# Minibinder substitutions against an EFTu/EF1A C-terminal domain protein

The target was a translation elongation factor EFTu/EF1A C-terminal domain-containing protein from Flavobacteriaceae.

Target sequence: MENKPHFTALLTYLNEEESGKSTPYLNGTRAGFLFSYQNKIVFGNKNFTEQDLVYPSDIVKTEITLFTNIATLNKIYVGLDFDFFEGDVLIGKGIITKLLDSDFVAE

Starting binder: MKYSIKDLAFILGPALRYLHGPGEFYDGFPDKSKEEVLKLLEKARSAAEKGEFEDFDNEEARELADIYLEKVKNQ

Here is the predicted structure of the unmutated complex.
């Protein structure tokens, strides 16, 4: 049972000083996403399309699948910015670059 | 001239800082004027129109530049 990713995003990872982490980040991990229009975290998975590891300060294009309902999915749009977290630790910032699920497209 | 995904991120970051103002997750970006941000976004849009992004989709980059140009102009 394969879930289609909901969107791609441009992710900018915090540097070592900002995050406190000097080791690479693994692909396919769960993250919390805080979209700029709200104060509630939405959980999901990230899949780096071009590499297996991401290092602090890296910038990467990523496919994201949110664990959420259609009401939340209808609020996202290209250019929407967000923070992302692993646990309660801020890891980086992102911007939605493309919506991949046709159910998001109005009309 | 060759552009990268990193160049795109470093243009969009200051734009986000301009739009959101000083705050916890945008304080790490340079504080640029409206005019400076618009110049960067226009440069990114032009680069994307010419296909100059090597490691990022040029149509996606152009779309983002257009969106952020409109957001910044309306601020």
């Amino acid at each position: 049972m394969e879930n289609k990713p909901h969107f791609t995003a441009l992710l900018t990872y915090l540097n070592e000083e900002e995050s406190g982490k000097s080791t690479p980040y693994l692909n396919g991990t769960r993250a919390g996403f805080l979209f700029s229009y709200q104060n509630k975290i939405v959980f999901g998975n990230k899949n780096f399309t071009e590499q297996d590891l991401v290092y602090p300060s890296d910038i990467v294009k990523t496919e994201i699948t949110l664990f959420t309902n259609i009401a939340t999915l209808n609020k996202i749009y290209v250019g929407l910015d967000f923070d992302f977290f692993e646990g309660d630790v801020l890891i980086g910032k992102g911007i939605i670059t493309k919506l991949l699920d046709s159910d998001f497209v109005a009309e | 001239m060759k552009y990268s995904i990193k160049d795109l991120a470093f243009i969009l970051g200051p734009a986000l800082r301009y739009l959101h103002g000083p705050g916890e997750f945008y304080d790490g970006f340079p504080d640029k004027s409206k005019e400076e941000v618009l110049k960067l976004l226009e440069k990114a849009r032009s680069a994307a129109e010419k296909g100059e992004f090597e490691d990022f989709d040029n149509e996606e980059a152009r779309e983002l530049a257009d969106i952020y140009l409109e957001k910044v102009k309306n601020q």

All structures and effects on binding were computed, not measured.

## K6P/A9N/E60R/E63S

In binder helix 1, K6 and A9 rested on target I59. In helix 3, E60 formed a salt bridge with target K61, and E63 touched target V78. Predicted affinity after these substitutions was greatly reduced, and the starting design remained the incumbent. No reliable pose emerged. Proline may have disturbed the helix, and R60 may have repelled target K61.

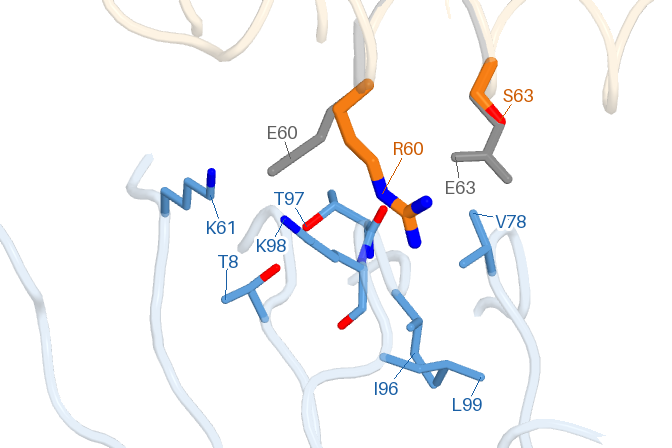
E60R/E63S laid onto the earlier pose near target K61, V78 and K98, with old side chains gray, new ones orange and target residues blue. These views use one predicted model apiece and draw its polar contacts as dashes; the description keeps to bonds found in a majority of the models.

## K6R/H20R

Binder K6 lay against target I59, and H20, also in helix 1, hydrogen-bonded to target D81. The change increased predicted affinity, and this variant became the incumbent. R6 still touched I59, while R20 formed a salt bridge with D81. Arginine, more dependably charged than histidine, probably suited that carboxylate, though neither substitution was tested alone.

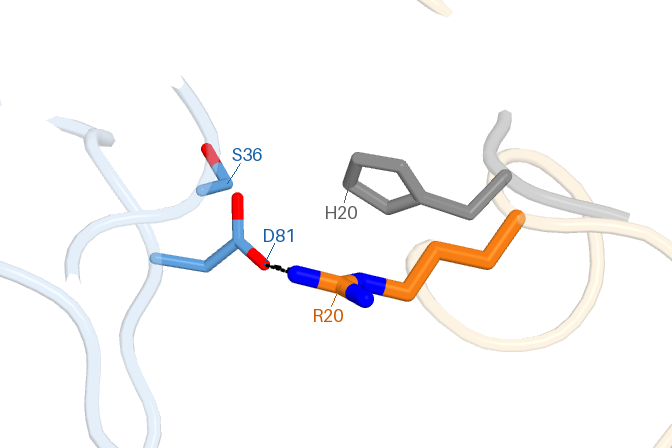
H20R with target S36 and D81.

## F10K/Y26D

Binder F10, in helix 1, contacted target I59, and loop residue Y26 leaned on target K93. This variant was predicted to bind worse and was dropped. K10 found no lasting partner, and D26 sat near target E18. Lost aromatic packing and repulsion between the acids could both have contributed.

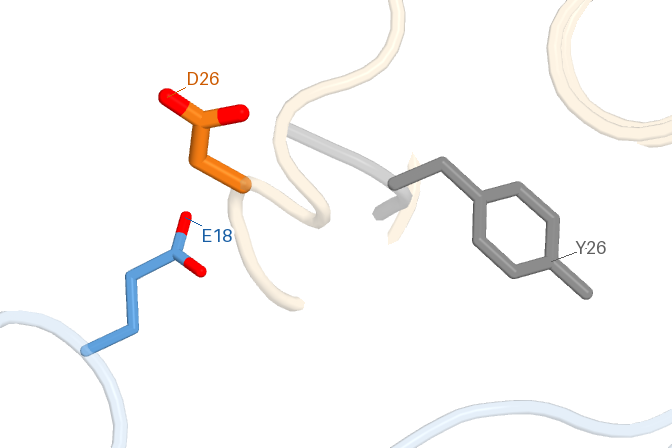
Y26D near target E18, with the old binder laid onto the new pose.

## E24K/D27N/G28Q/E63Q

In the binder loop, E24 had no stable contact, D27 lay near the like charge of target E18, and G28 grazed it. E63 touched target V78. Together, the substitutions were a predicted improvement and gave a new incumbent. K24 packed against E18 and hydrogen-bonded to its backbone, N27 brushed E18, Q28 skimmed target T12 through N15, and Q63 stayed on V78. Removing negative charge near E18 plausibly helped.

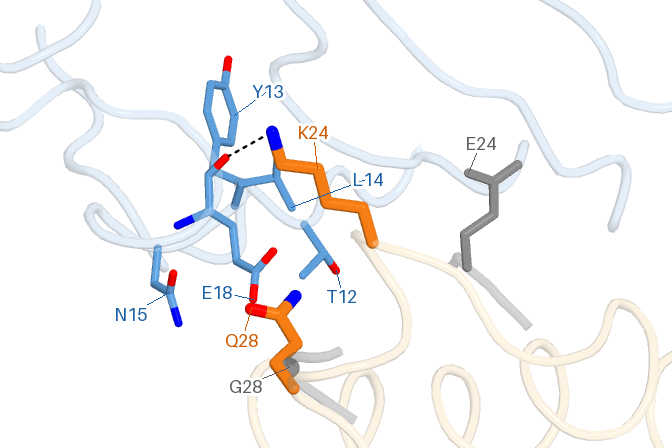
G28Q/E24K with target T12, Y13, L14, N15 and E18.

## L40M/R62K/K71R

Binder L40 (helix 2) and R62 (helix 3) made no persistent target contact, while K71 (helix 3) only grazed target Y77 and G79. This set left predicted binding about the same, so the incumbent stayed. M40 and K62 remained uninvolved. R71 hydrogen-bonded to the target G79 backbone, but binder K24 lost its hold on target E18, perhaps cancelling the gain.

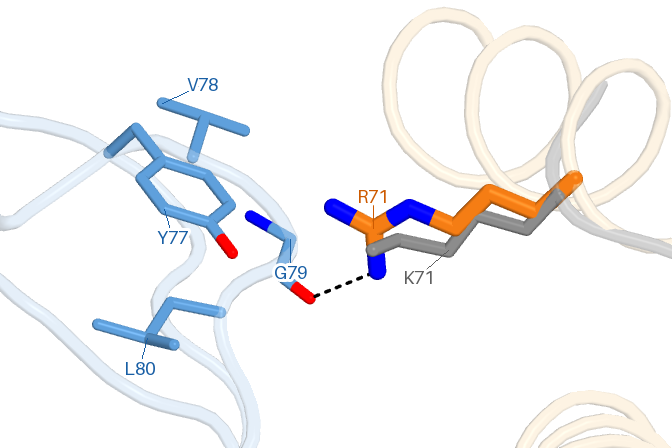
K71R with target Y77, V78, G79 and L80.

## I5K/G13R/K24T/E54D

Binder I5, in helix 1, nestled against target L10, I59 and V60, and K24 held target E18. G13 (helix 1) and E54 (a loop) had no regular partners. Predicted affinity after these substitutions was reduced, and the incumbent stood. K5 gained a salt bridge with target E50 but left V60, and R13 hydrogen-bonded to target T12. T24 merely brushed target K93, and D54 stayed unengaged. The new polar bonds apparently did not repay the lost contacts.

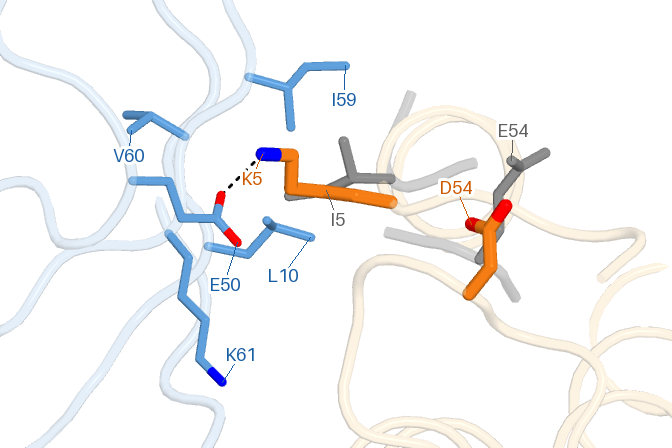
I5K/E54D with target L10, E50, I59, V60 and K61.

## L16M/D57P/I67Y/Y68H

Binder L16, in helix 1, covered target D81, K93 and I95, and loop residue D57 grazed target K61. In helix 3, I67 touched target V78, while Y68 packed against target G79 and I95 and hydrogen-bonded to the G79 backbone. The change sharply decreased predicted affinity and was discarded. P57 still grazed K61, and Y67 moved to target Y77 and G79. M16 kept only D81, and H68 scarcely reached G79. Uncovering hydrophobic I95 was a likely cost.

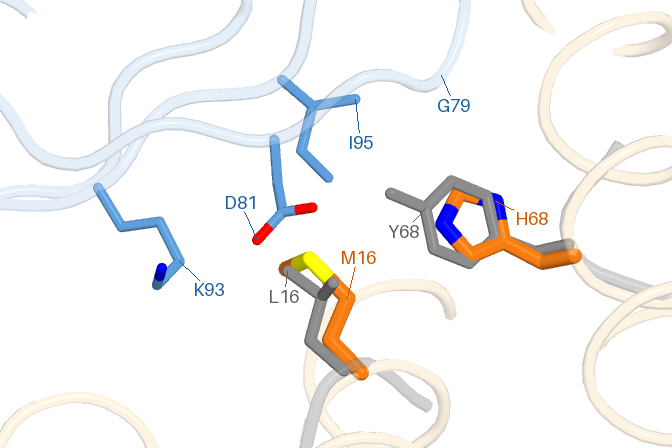
L16M/Y68H with target G79, D81, K93 and I95.

## R6V/A9Y/K24Y

Binder R6 and A9 contacted target I59, R6 also hydrogen-bonded to the target S57 backbone, and K24 engaged target E18. The resulting interface was predicted to bind worse, leaving the incumbent in place. V6 kept only I59, Y9 spread across target L10, T12 and I59, and Y24 turned to target L14 and L90. Binder Y68 slipped off target I95, so the added bulk may have unsettled the fit.

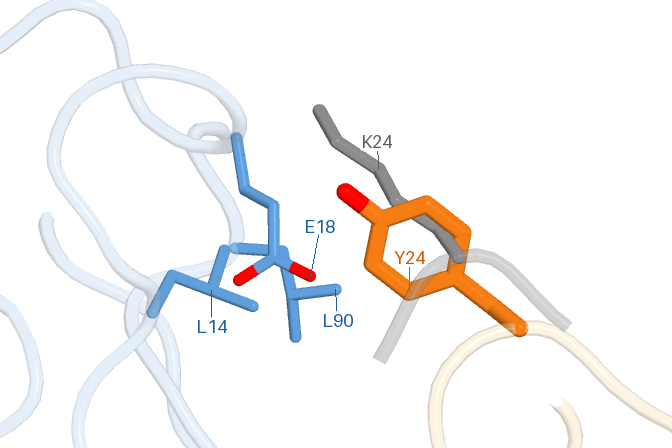
K24Y with target L14, E18 and L90.

## I5K/K71R

Binder I5 sat on target L10, I59 and V60, and K71 lightly touched target Y77 and G79. This pair was a large predicted setback and was not kept. K5 again paired with target E50 and R71 with the G79 backbone, but the pose shifted and binder K24 left target E18. Since K71R had appeared in a neutral variant, lysine on the hydrophobic patch was the likelier cause.

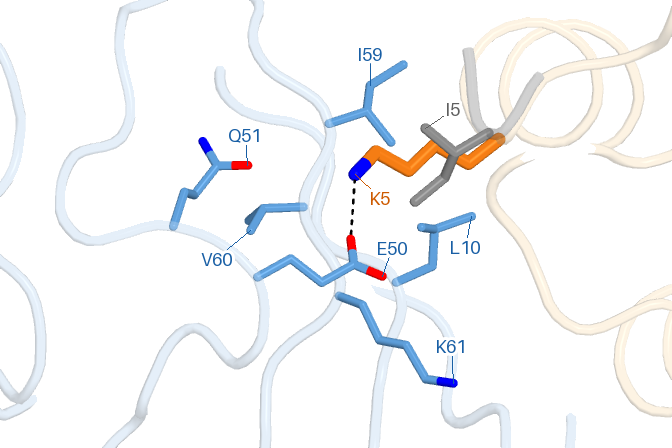
I5K with target L10, E50, I59, V60 and K61.

## G13L/F25T/K71R

Binder G13 lacked a stable contact, loop residue F25 lay across target T12, L14, G92 and K93, and K71 skimmed target Y77 and G79. These substitutions helped predicted binding and formed the new incumbent. L13 packed against T12 and K93, T25 against target L90, G92 and K93, and R71 bonded to the G79 backbone. Binder N27 and Q28 gained hydrogen bonds to target E18 and the target Y13 backbone, respectively. Leucine may have filled a gap while the smaller threonine let the loop settle.

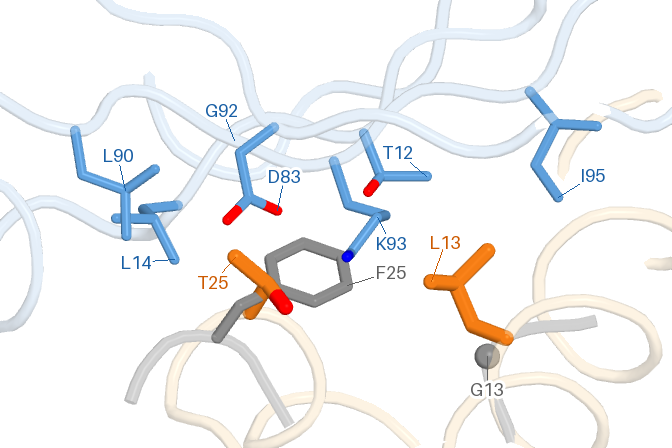
F25T/G13L with target T12, L14, L90, G92 and K93.

## I5E/L13I/E60Q/L64H

Binder I5 contacted target L10 and I59 through K61, and L13 touched target T12 and K93. E60 bridged to target K61 and hydrogen-bonded to target T97, on which L64 of helix 3 rested. Predicted affinity after these substitutions was greatly reduced, and the incumbent held. The variant had no dependable pose. Placing an acid on hydrophobic surface and removing the salt bridge were both plausible causes.

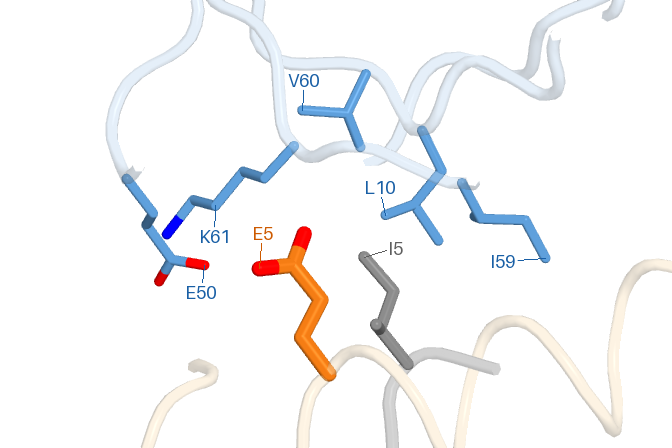
I5E with target L10, E50, I59, V60 and K61.

## I5V/F29E/E60R

Binder I5 occupied the patch around target L10, loop residue F29 lay on target T12 and I59, and E60 paired with target K61. The change steeply decreased predicted affinity and was rejected. The binder could not be placed with confidence. Valine offered less packing, E29 replaced a ring with a charge, and R60 reversed a charge, so no single cause could be assigned.

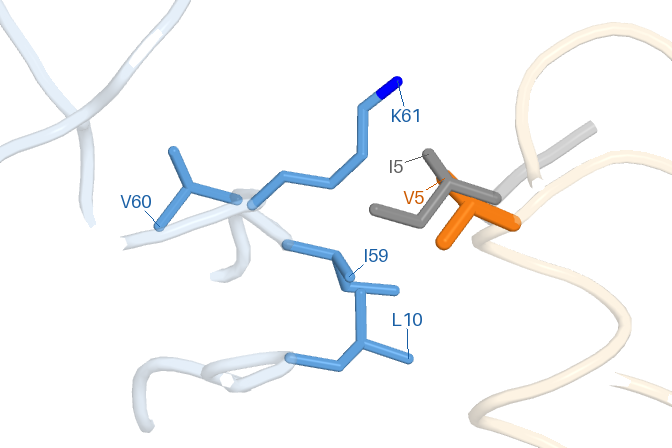
I5V with target L10, I59, V60 and K61.

## T25A/D57P/E60L/R71W

Binder T25 touched target L90, G92 and K93, and D57 grazed target K61. E60 engaged target K61, T97 and K98, and R71 bonded to the target G79 backbone. This variant was predicted to bind far worse and was set aside. Its pose was uncertain. Leucine could supply neither of E60's polar bonds, which may have mattered alongside the other changes.

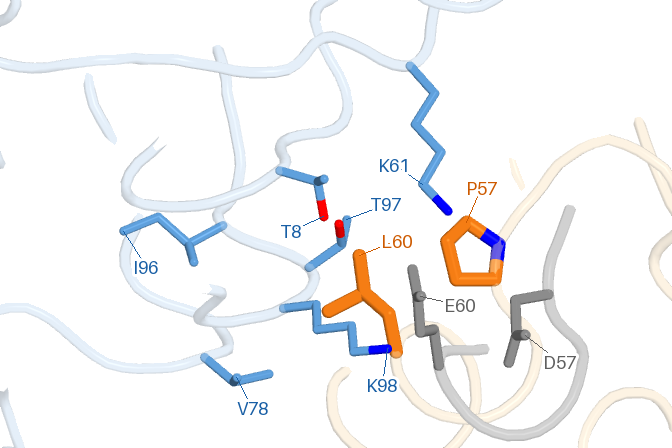
E60L/D57P laid onto the earlier pose near target K61, T97 and K98.

## F10Y/K24I/F56K/E60R

Binder F10 touched target I59, and K24 contacted target L14 and E18. Loop residue F56 packed against target K61 and T97, and E60 bridged to K61. The combination was a major predicted setback, so the incumbent remained. Y10 kept I59, and I24 touched E18 without a hydrogen bond. K56 sat near K61 and R60 near target K98, suggesting repulsion from both lysines.

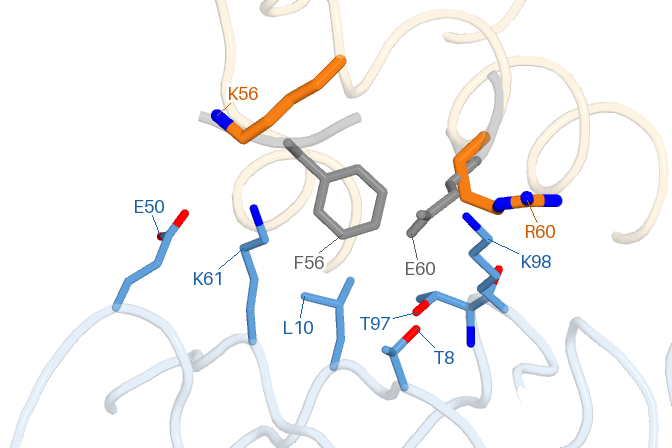
E60R/F56K with target K61, T97 and K98.

## R6Y/A9K/L64Q

Binder R6 rested on target I59, A9 on target L10 and I59, and L64 on target T97. These substitutions badly hurt predicted binding and were not carried forward. No trustworthy pose was found. A long, charged residue at position 9 and a polar one at 64 may have spoiled close nonpolar packing.

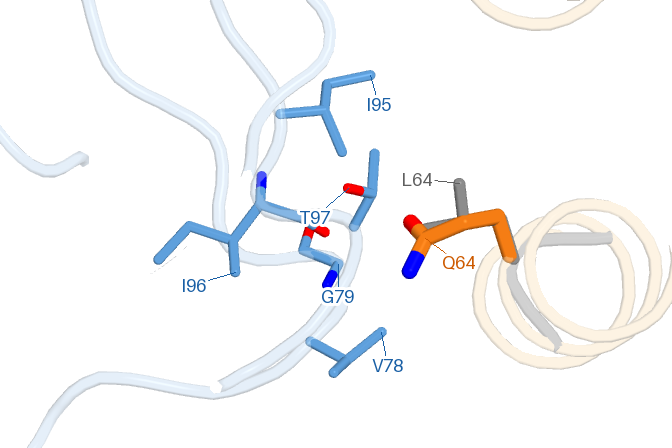
L64Q laid onto the earlier pose near target V78, I95 and T97.

## R20M/L64F

Binder R20 formed a salt bridge with target D81 and a hydrogen bond with target S36, while L64 touched target T97. Predicted affinity after this pair was greatly reduced, and the incumbent was retained. With no credible pose, the cause stayed uncertain. Methionine could not replace arginine's polar bonds, and phenylalanine may have fitted poorly.

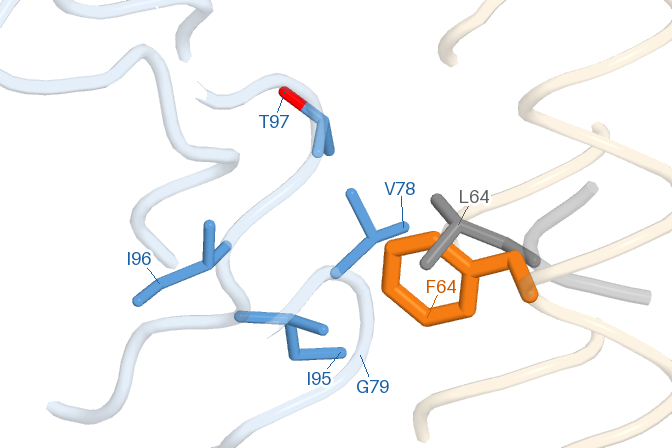
L64F with target V78, G79, I95 and T97.

## The final design and what the target favored

The best design combined K6R/H20R, E24K/D27N/G28Q/E63Q and G13L/F25T/K71R. It was predicted to bind far better than the start, with a confidently modelled interface.

Final binder: MKYSIRDLAFILLPALRYLRGPGKTYNQFPDKSKEEVLKLLEKARSAAEKGEFEDFDNEEARQLADIYLERVKNQ

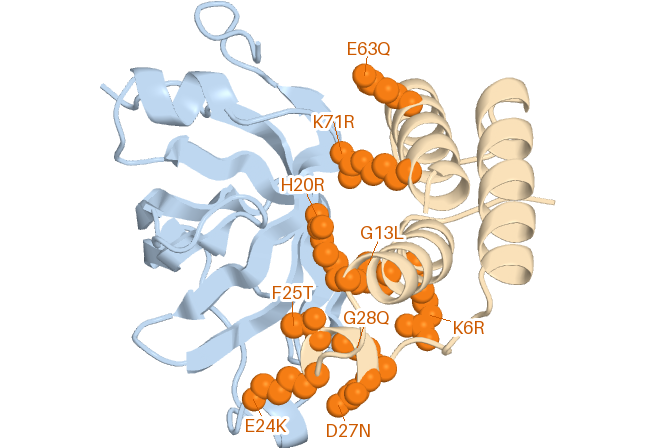
The final complex, with the target pale blue, the binder pale orange and side chains that differ from the start as orange spheres.

Because substitutions always came in groups, preferences at single positions were inferences. The predictions favored nonpolar cover over the target's strands: binder I5, a small A9, F10 and F29 around target L10 and I59; binder L13 on target T12 and K93; binder L12, L16 and Y68 on target I95; and binder F56 and L64 on target T97.

They also favored complementary charges, with binder R20 at target D81 and binder E60 at target K61. Near target E18, they preferred a binder loop with basic or neutral polar side chains, as in K24, T25, N27 and Q28.

The predictions argued against acids near target E18, positive charge facing target K61 and K98, and charged residues on the L10 and I59 patch. Every variant that replaced binder I5, A9, E60 or L64 was predicted to bind worse, even when it gained new contacts.